The target was a pentacotripeptide-repeat region of a PRORP domain-containing protein from Selaginella moellendorffii.

Target sequence: MPEKNPYSWTLLVYGYAQLGLLERALGVFVAMPEKDLVALTAMMDSYTRNAAFDRAVEIFNEAKLVESPDRACFTSALVACSHWGRVGMGMRVLDSMERDYGLIPGEQHYRCVSDLWARAAERV

Starting nanobody, numbered sequentially along the chain: QVQLQESGGGLVQTGGSLRLSCKASGRTSGILYMAWSRQAPGKQREFVASIGVSSGNAYYSGSVKGRFTVSRDNAKETVYLQMNDLKPEDSAVYYCAAFQRYSLGGRDVYEFYWGRGTQVTVSS

Predicted structure:
């Protein structure tokens, strides 16, 4: 029995994403009348778990055009960049977080920075 | 262009301490993050520590956390790595790195720079 309350769309996207059901999460996400940051971040995380890192970054870039990304959204973007091996892109995302959005990175963001530096060091 | 010069390496006994320095020179405006990595013979280069230039926030690999401290001089052109309780497995060439943003023709340009390294040898 589908839920129809005001929060059903976001909860379904989040729930399917957490269960690893990418195609179902995407189906709900596309059907959403308006997408909020929780749904956007859940889709980014779902794409990342399925190694679709380019699509996760596409969602992030779309979020920047129509929303104001929060700290969680930036964490998801940095994780995608790190797993994708796009170190330069990840470091630019971190710079934008502080400079363009006034968001001070926390422990999770600096953990991602450490992972980005580790990948950069491996490629020397 | 940025040049990084590490110094302070040498031979030290197990349990001893060393302080590494990394001086940045050239067009250093816009350095956002600095980091230390290391490479032992026959091993991959690995992340050691990083510091945000503006924030002063530091992050450490698990293998050095609690023993090493990264810091930055008030002049903002030198980063340090204080290494305490040194072990033979800390023996490596230690490399400084920097990530810089600068403006060129109204565009942001981002670059990584790597130092030439300094040898640390910990004897038993």
């Amino acid at each position: 029995m589908p839920e129809k309350n005001p929060y059903s769309w976001t909860l379904l996207v989040y729930g399917y994403a957490q269960l690893g059901l990418l195609e179902r999460a995407l189906g709900v996400f596309v059907a959403m009348p308006e997408k909020d940051l929780v749904a956007l971040t859940a889709m980014m995380d779902s794409y990342t778990r399925n190694a679709a890192f380019d699509r996760a970054v596409e969602i992030f870039n779309e979020a920047k055009l129509v929303e104001s990304p929060d700290r969680a959204c930036f964490t998801s973007a940095l994780v995608a960049c790190s797993h994708w091996g796009r170190v330069g892109m990840g470091m630019r995302v971190l710079d934008s977080m502080e400079r363009d959005y006034g968001l001070i990175p926390g422990e999770q963001h600096y953990r991602c920075v450490s992972d980005l530096w580790a990948r950069a060091a491996e490629r020397v | 262009q940025v040049q990084l010069q590490e110094s302070g390496g040498g031979l030290v006994q197990t349990g001893g301490s060393l302080r590494l320095s990394c001086k940045a020179s050239g067009r250093t405006s816009g350095i956002l993050y600095m980091a230390w990595s290391r490479q032992a013979p026959g091993k991959q280069r690995e992340f050691v520590a990083s510091i945000g230039v503006s924030s002063g926030n530091a992050y450490y690999s698990g293998s050095v956390k609690g023993r090493f401290t990264v810091s930055r001089d008030n002049a903002k052109e030198t980063v340090y790595l204080q290494m305490n309780d040194l072990k033979p497995e800390d023996s490596a060439v230690y490399y400084c790195a920097a990530f810089q943003r600068y403006s060129l023709g109204g565009r942001d340009v981002y670059e990584f720079y790597w130092g030439r390294g300094t040898q640390v040898t910990v004897s038993s």

All structures and outcomes here were computed, and none was tested in the lab.

The first design combined Leu32Ile in CDR1 with Gly52Arg in CDR2 and was a better predicted binder than the starting nanobody. Ile32 rested against the target's Asp95, as leucine had. Glycine had made no lasting contact, whereas Arg52 formed salt bridges with the target's Asp95 and Glu98. That charge pairing was the likelier source of the gain, and both replacements were kept in the current lead.

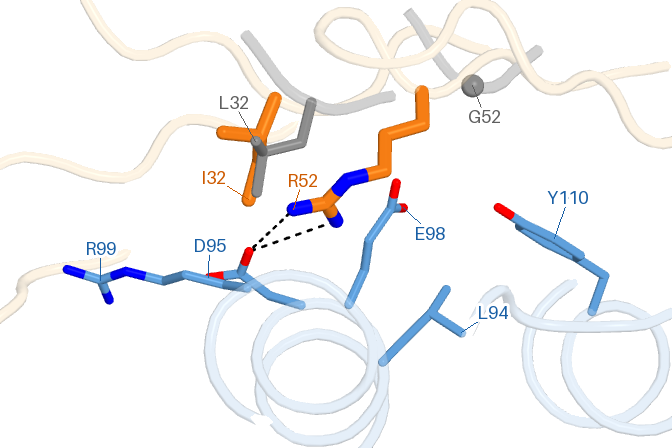
Gly52Arg and Leu32Ile near the target's Asp95 and Glu98, with old side chains in gray, new ones in orange and target residues in blue. These views use one predicted model apiece and draw its polar contacts as dashes; some don't hold up in repeat predictions, and the text doesn't count them.

Tyr33Phe in CDR1 and Phe99Met in CDR3 were together predicted to weaken binding. Both new side chains kept the old partners, including the target's Met91 and Trp117, so the contacts did not explain the loss.

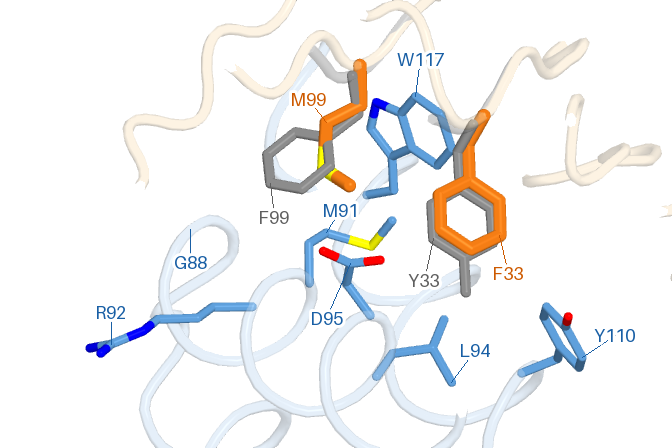
Tyr33Phe and Phe99Met beside the target's Met91, Leu94 and Trp117.

Ser55His, Phe99Val and Asp108Tyr made a poorer predicted binder. His55 gained a hydrogen bond to the target's Glu98, but Tyr108 merely lay against the target's Arg99, where aspartate had formed a salt bridge. Val99 still reached the target's Met91 and Trp117, though its smaller side chain may have covered them less well.

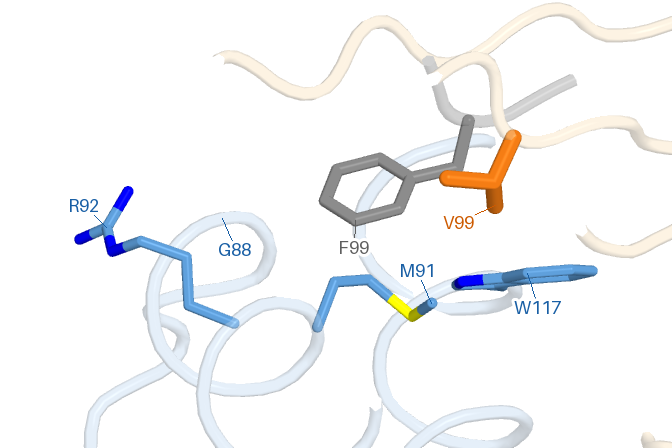
Phe99Val with the target's Met91 and Trp117.

With Tyr59Val, Arg101His and Asp108Val, predicted binding weakened sharply. No reliable pose emerged. In the current lead, Tyr59 lay along the target's Glu107, Tyr110, Arg111 and Ser114, while Arg101 and Asp108 paired with the target's Asp95 and Arg99. Removing both charges while shrinking the tyrosine may have cost too much.

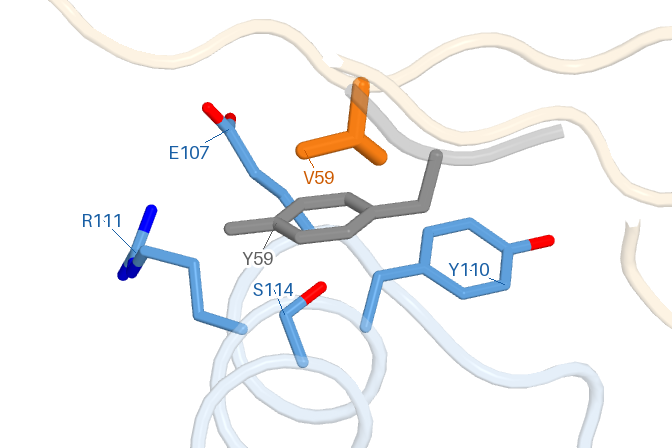
Tyr59Val by the target's Glu107, Tyr110, Arg111 and Ser114.

Ser50Gly and Tyr59Gly in CDR2, with Arg107Ser in CDR3, were predicted to strengthen binding. Both glycines only grazed the target, and position 107 had no stable contact before or after. The nanobody shifted, perhaps because CDR2 was less bulky, and its Tyr33 and Ser55 formed hydrogen bonds to the target's Glu98. This design became the current lead.

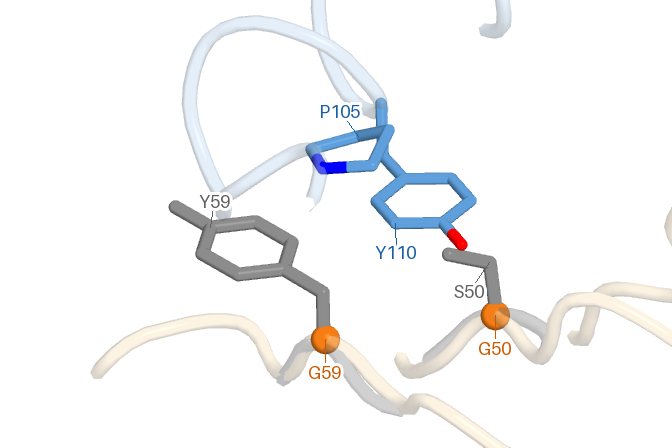
Tyr59Gly and Ser50Gly near the target's Pro105 and Tyr110, with the old binder laid onto the new pose.

Pairing Gly59Leu with Arg101His gave a much poorer predicted binder. Leu59 settled against the target's Tyr110, Val113 and Ser114, but His101 lost arginine's salt bridge to the target's Asp95. Histidine is shorter and mostly neutral, so it probably could not stand in. The pose also moved, breaking Tyr33's hydrogen bond to the target's Glu98.

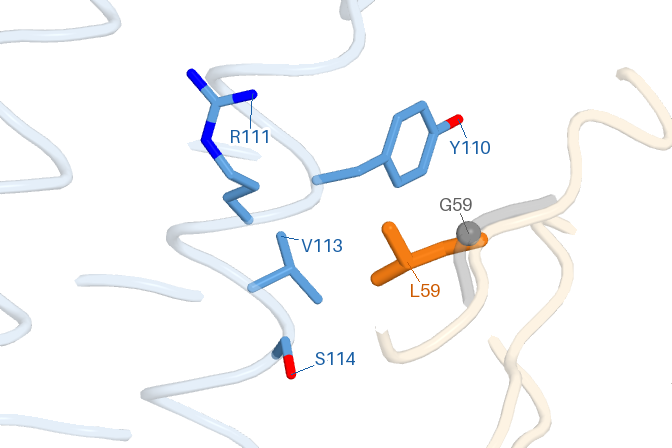
Gly59Leu beside the target's Tyr110, Val113 and Ser114, with the old binder laid onto the new pose.

Gly50Asp, Arg52Lys and Glu111Arg were predicted to weaken binding greatly, leaving the pose uncertain. Gly50 and Glu111 had only brushed the target, while Arg52 had paired with its Asp95. Lysine kept that positive charge but lacked arginine's broad hydrogen-bonding tip, and the new aspartate may have been unwelcome near an acidic patch.

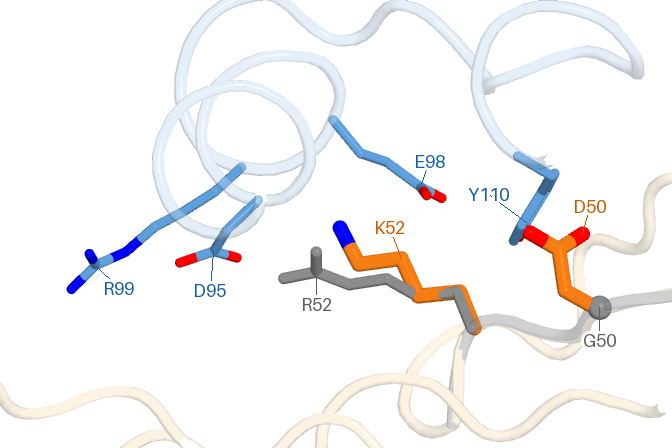
Arg52Lys and Gly50Asp near the target's Asp95, Glu98 and Tyr110, with the variant laid onto the earlier pose.

The design with Gly59Lys and Phe99Leu was a far poorer predicted binder and could not be placed with confidence. Phe99 had rested on the target's Met91 and Val113, and Gly59 had skimmed its Pro105 and Tyr110. Losing the ring or adding a charge beside those largely nonpolar residues could have been responsible.

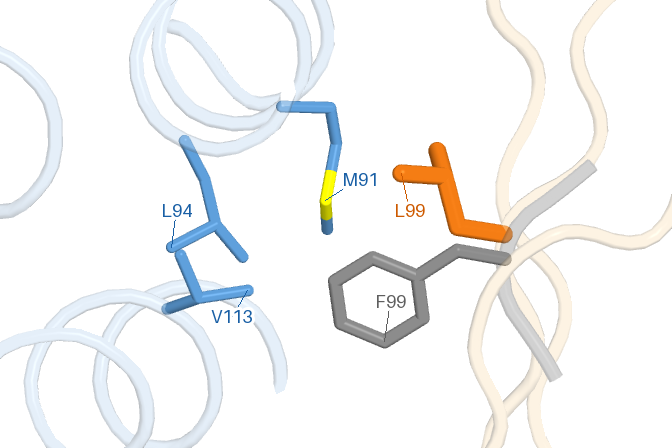
Phe99Leu with the target's Met91, Leu94 and Val113.

Predicted binding also weakened steeply with Ile51Leu, Asn57Val and Tyr110Arg, and no dependable pose was found. Ile51 had been peripheral, but Asn57 had hydrogen-bonded to the target's Glu98, which a valine side chain cannot do. The nanobody's Tyr110 had lain against the target's Met91 and Arg92 and hydrogen-bonded to its Asp95.

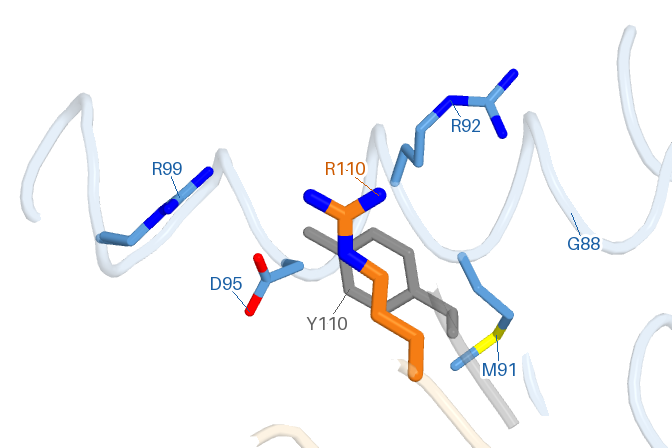
Tyr110Arg near the target's Met91, Arg92 and Asp95.

Gly59Trp, Leu104Ser and Tyr110Lys produced a better predicted binder. Trp59 stacked against the target's Tyr110 and hydrogen-bonded to its Ser114, a plausible benefit of a large ring bearing a donor. Position 104 stayed out of steady contact, and Lys110 gave up the tyrosine's contacts. In the shifted pose, the nanobody's Tyr33 regained the target's Met91 and Trp117 and hydrogen-bonded to the backbone of its Asp95. All three replacements were carried into the current lead.

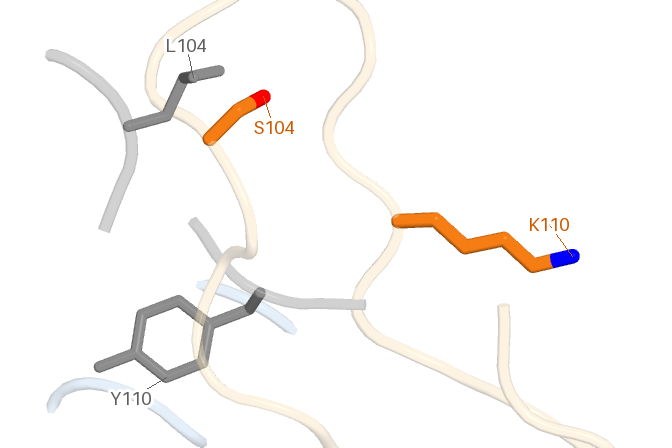
Tyr110Lys and Leu104Ser, with the old binder laid onto the new pose and no target residue close enough to draw.

Asn57Phe, Trp59Gln and Glu111Asp were predicted to weaken binding considerably. Phe57 and Gln59 both touched the target's Tyr110, and Asp111 preserved glutamate's salt bridge to its Arg92. However, the hydrogen bond to the target's Ser114 disappeared, and as the pose moved, so did the salt bridge from the nanobody's Lys65 to the target's Glu107.

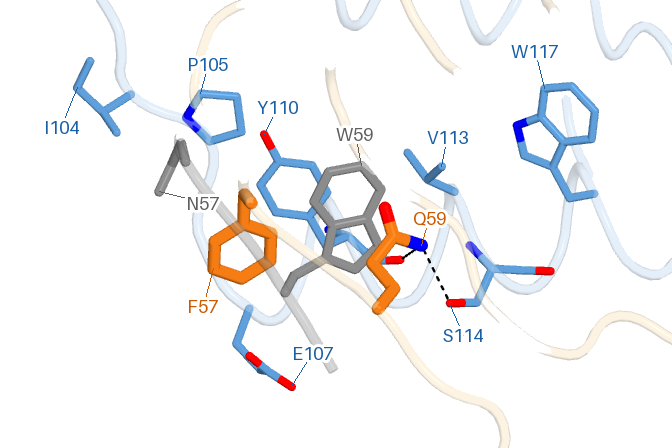
Trp59Gln and Asn57Phe by the target's Tyr110, Val113 and Ser114.

Three conservative CDR3 replacements, Tyr102Phe, Glu111Asp and Phe112Leu, yielded a poorer predicted binder. Position 102 remained off the interface, and Asp111 again paired with the target's Arg92. Leu112 retained the target's Val87 and Trp117 but lost its Gly88 and Met91, suggesting that leucine was too small to span this patch.

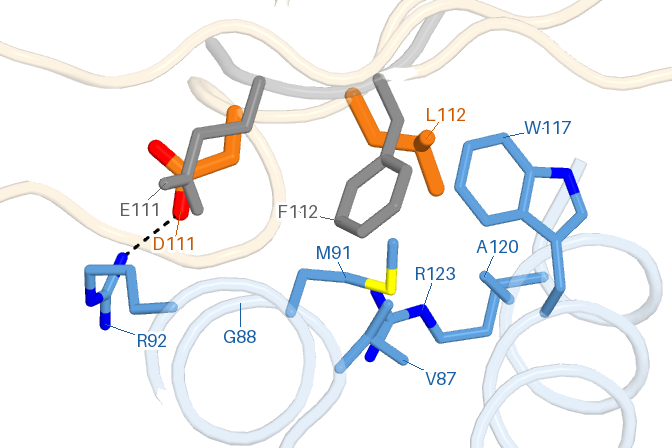
Phe112Leu and Glu111Asp with the target's Val87, Met91, Arg92 and Trp117.

Ile32Leu, Trp59Tyr and Phe112Met resulted in a much poorer predicted binder with no trustworthy pose. Leu32 and Tyr59 had both been accommodated in the starting nanobody. That cast some suspicion on the loss of Phe112's ring from the target's hydrophobic patch, although the surrounding sequence had also changed.

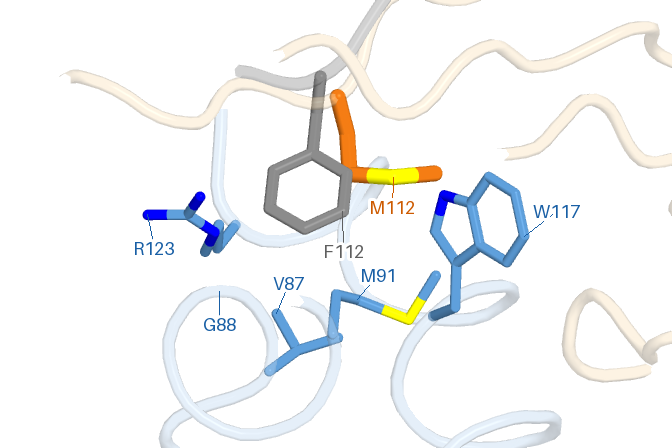
Phe112Met near the target's Val87, Met91 and Trp117, with the variant laid onto the earlier pose.

For Trp59Phe, Ala98Ile and Arg101Glu, the prediction was much weaker binding. Glu101 put a negative charge beside the target's Asp95, probably turning attraction into repulsion. Phe59 still lay on the target's Tyr110 but had no donor for its Ser114. Ile98, like alanine, hardly reached the target's Trp117.

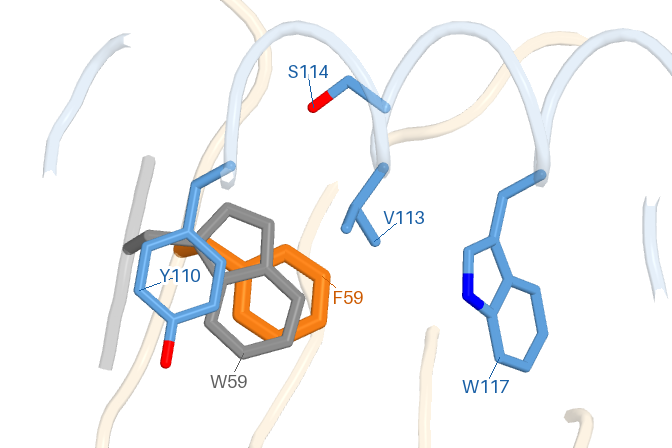
Trp59Phe beside the target's Tyr110, Val113 and Ser114.

Tyr33His, Arg52Ala and Ser55Ala were predicted to weaken binding substantially. His33 kept much of the tyrosine's packing and found a hydrogen bond to the backbone of the target's Met91, while position 55 remained marginal. Ala52 lost the salt bridges to the target's Asp95 and Glu98, the most evident cost.

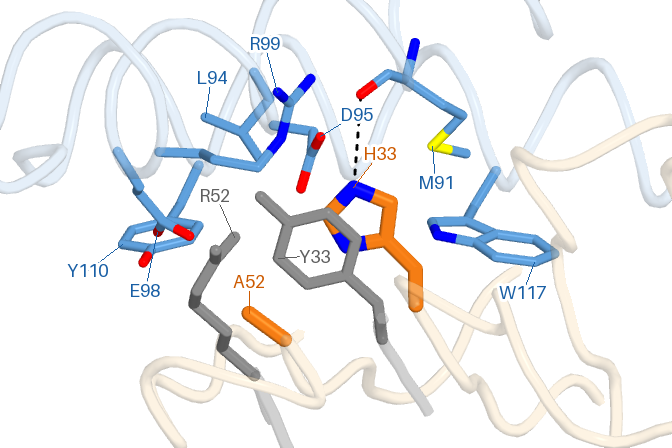
Tyr33His and Arg52Ala with the target's Met91, Asp95, Glu98 and Trp117.

Combining Ala35Leu, Ser55Lys and Ala97Ile gave a far poorer predicted binder whose pose was unresolved. Ser55 had only brushed the target's Glu98, but both alanines had sat directly against its Trp117. Larger branched side chains may have crowded that ring out.

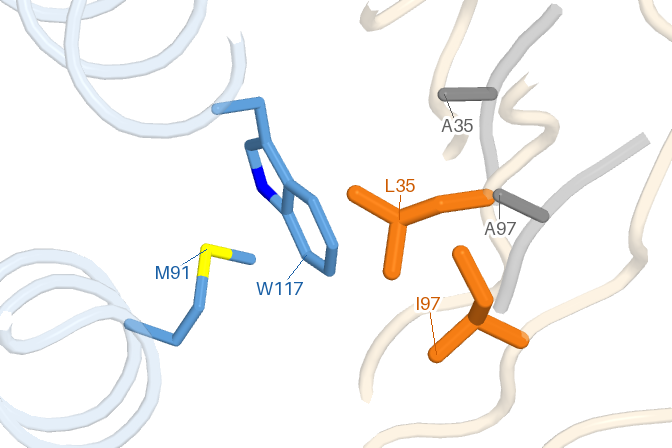
Ala35Leu and Ala97Ile around the target's Trp117 and Met91.

Tyr33Asp with Glu111Asp was predicted to weaken binding severely. Asp111 held on to the target's Arg92, but Asp33 kept only Met91 among the tyrosine's partners. The nanobody shifted, and its Arg52 lost the salt bridge to the target's Asp95. A short acid was probably a poor match for a hydrophobic surface with an acidic edge.

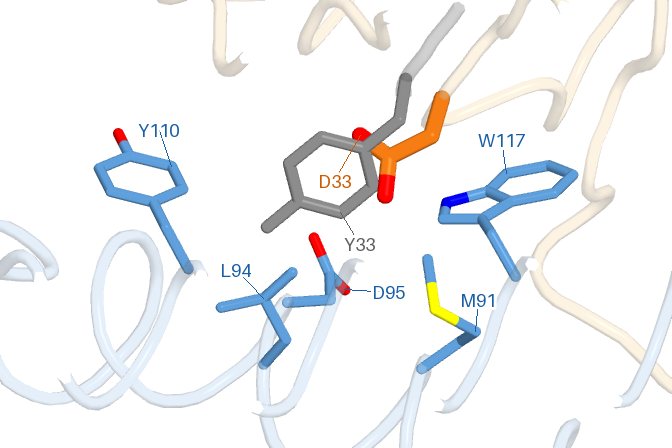
Tyr33Asp near the target's Met91, Leu94, Asp95 and Trp117.

Ala97Ser, Ala98Asp and Phe99Ala in CDR3 made a much poorer predicted binder. Ser97 added a hydrogen bond to the target's Trp117, which Asp98 scarcely touched. Ala99 still contacted the target's Met91 and Trp117, but a methyl group likely filled little of the space the ring had left. The pose moved, and the nanobody's Glu111 parted from the target's Arg92.

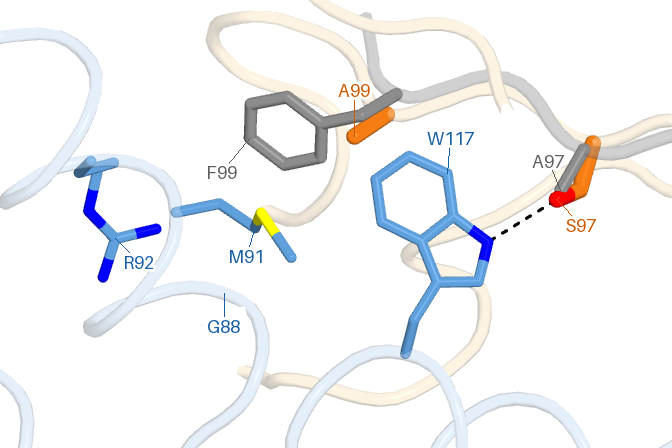
Phe99Ala and Ala97Ser with the target's Met91 and Trp117.

The best design overall was the one that introduced Trp59, a far better predicted binder than the starting nanobody, with a confidently modelled interface. It carried Leu32Ile, Ser50Gly, Gly52Arg, Tyr59Trp, Leu104Ser, Arg107Ser and Tyr110Lys.

Final sequence: QVQLQESGGGLVQTGGSLRLSCKASGRTSGIIYMAWSRQAPGKQREFVAGIRVSSGNAWYSGSVKGRFTVSRDNAKETVYLQMNDLKPEDSAVYYCAAFQRYSSGGSDVKEFYWGRGTQVTVSS

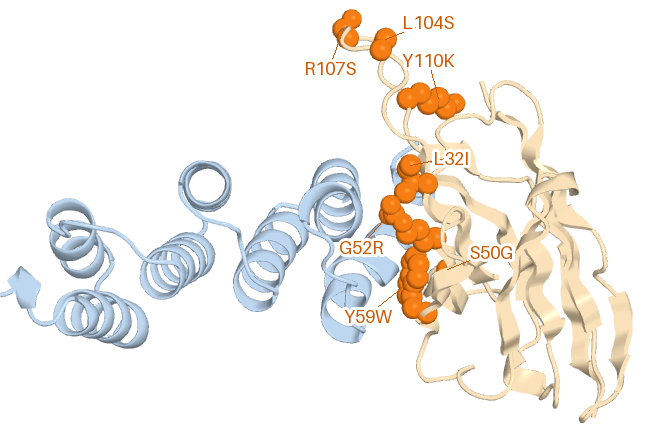
The final complex, with the target in pale blue, the binder in pale orange and side chains that differ from the start as orange spheres.

Because replacements always came in groups, each position's preference remains an inference. The predictions favored covering the target's hydrophobic patch around Met91 and Trp117 with the nanobody's aromatic Tyr33, Phe99 and Phe112, while keeping Ala35 and Ala97 small. At the patch's edge, they favored arginines at binder positions 52 and 101 facing the target's Asp95, with Arg52 also reaching its Glu98. The nanobody's Glu111 and Lys65 added salt bridges to the target's Arg92 and Glu107. Binder position 59 did well as glycine in one pose, but in the best design it was tryptophan, meeting the target's Tyr110 and Ser114.

The predictions argued against shrinking the central aromatic side chains, crowding the target's Trp117, giving up either arginine, or placing an acid near the target's Asp95.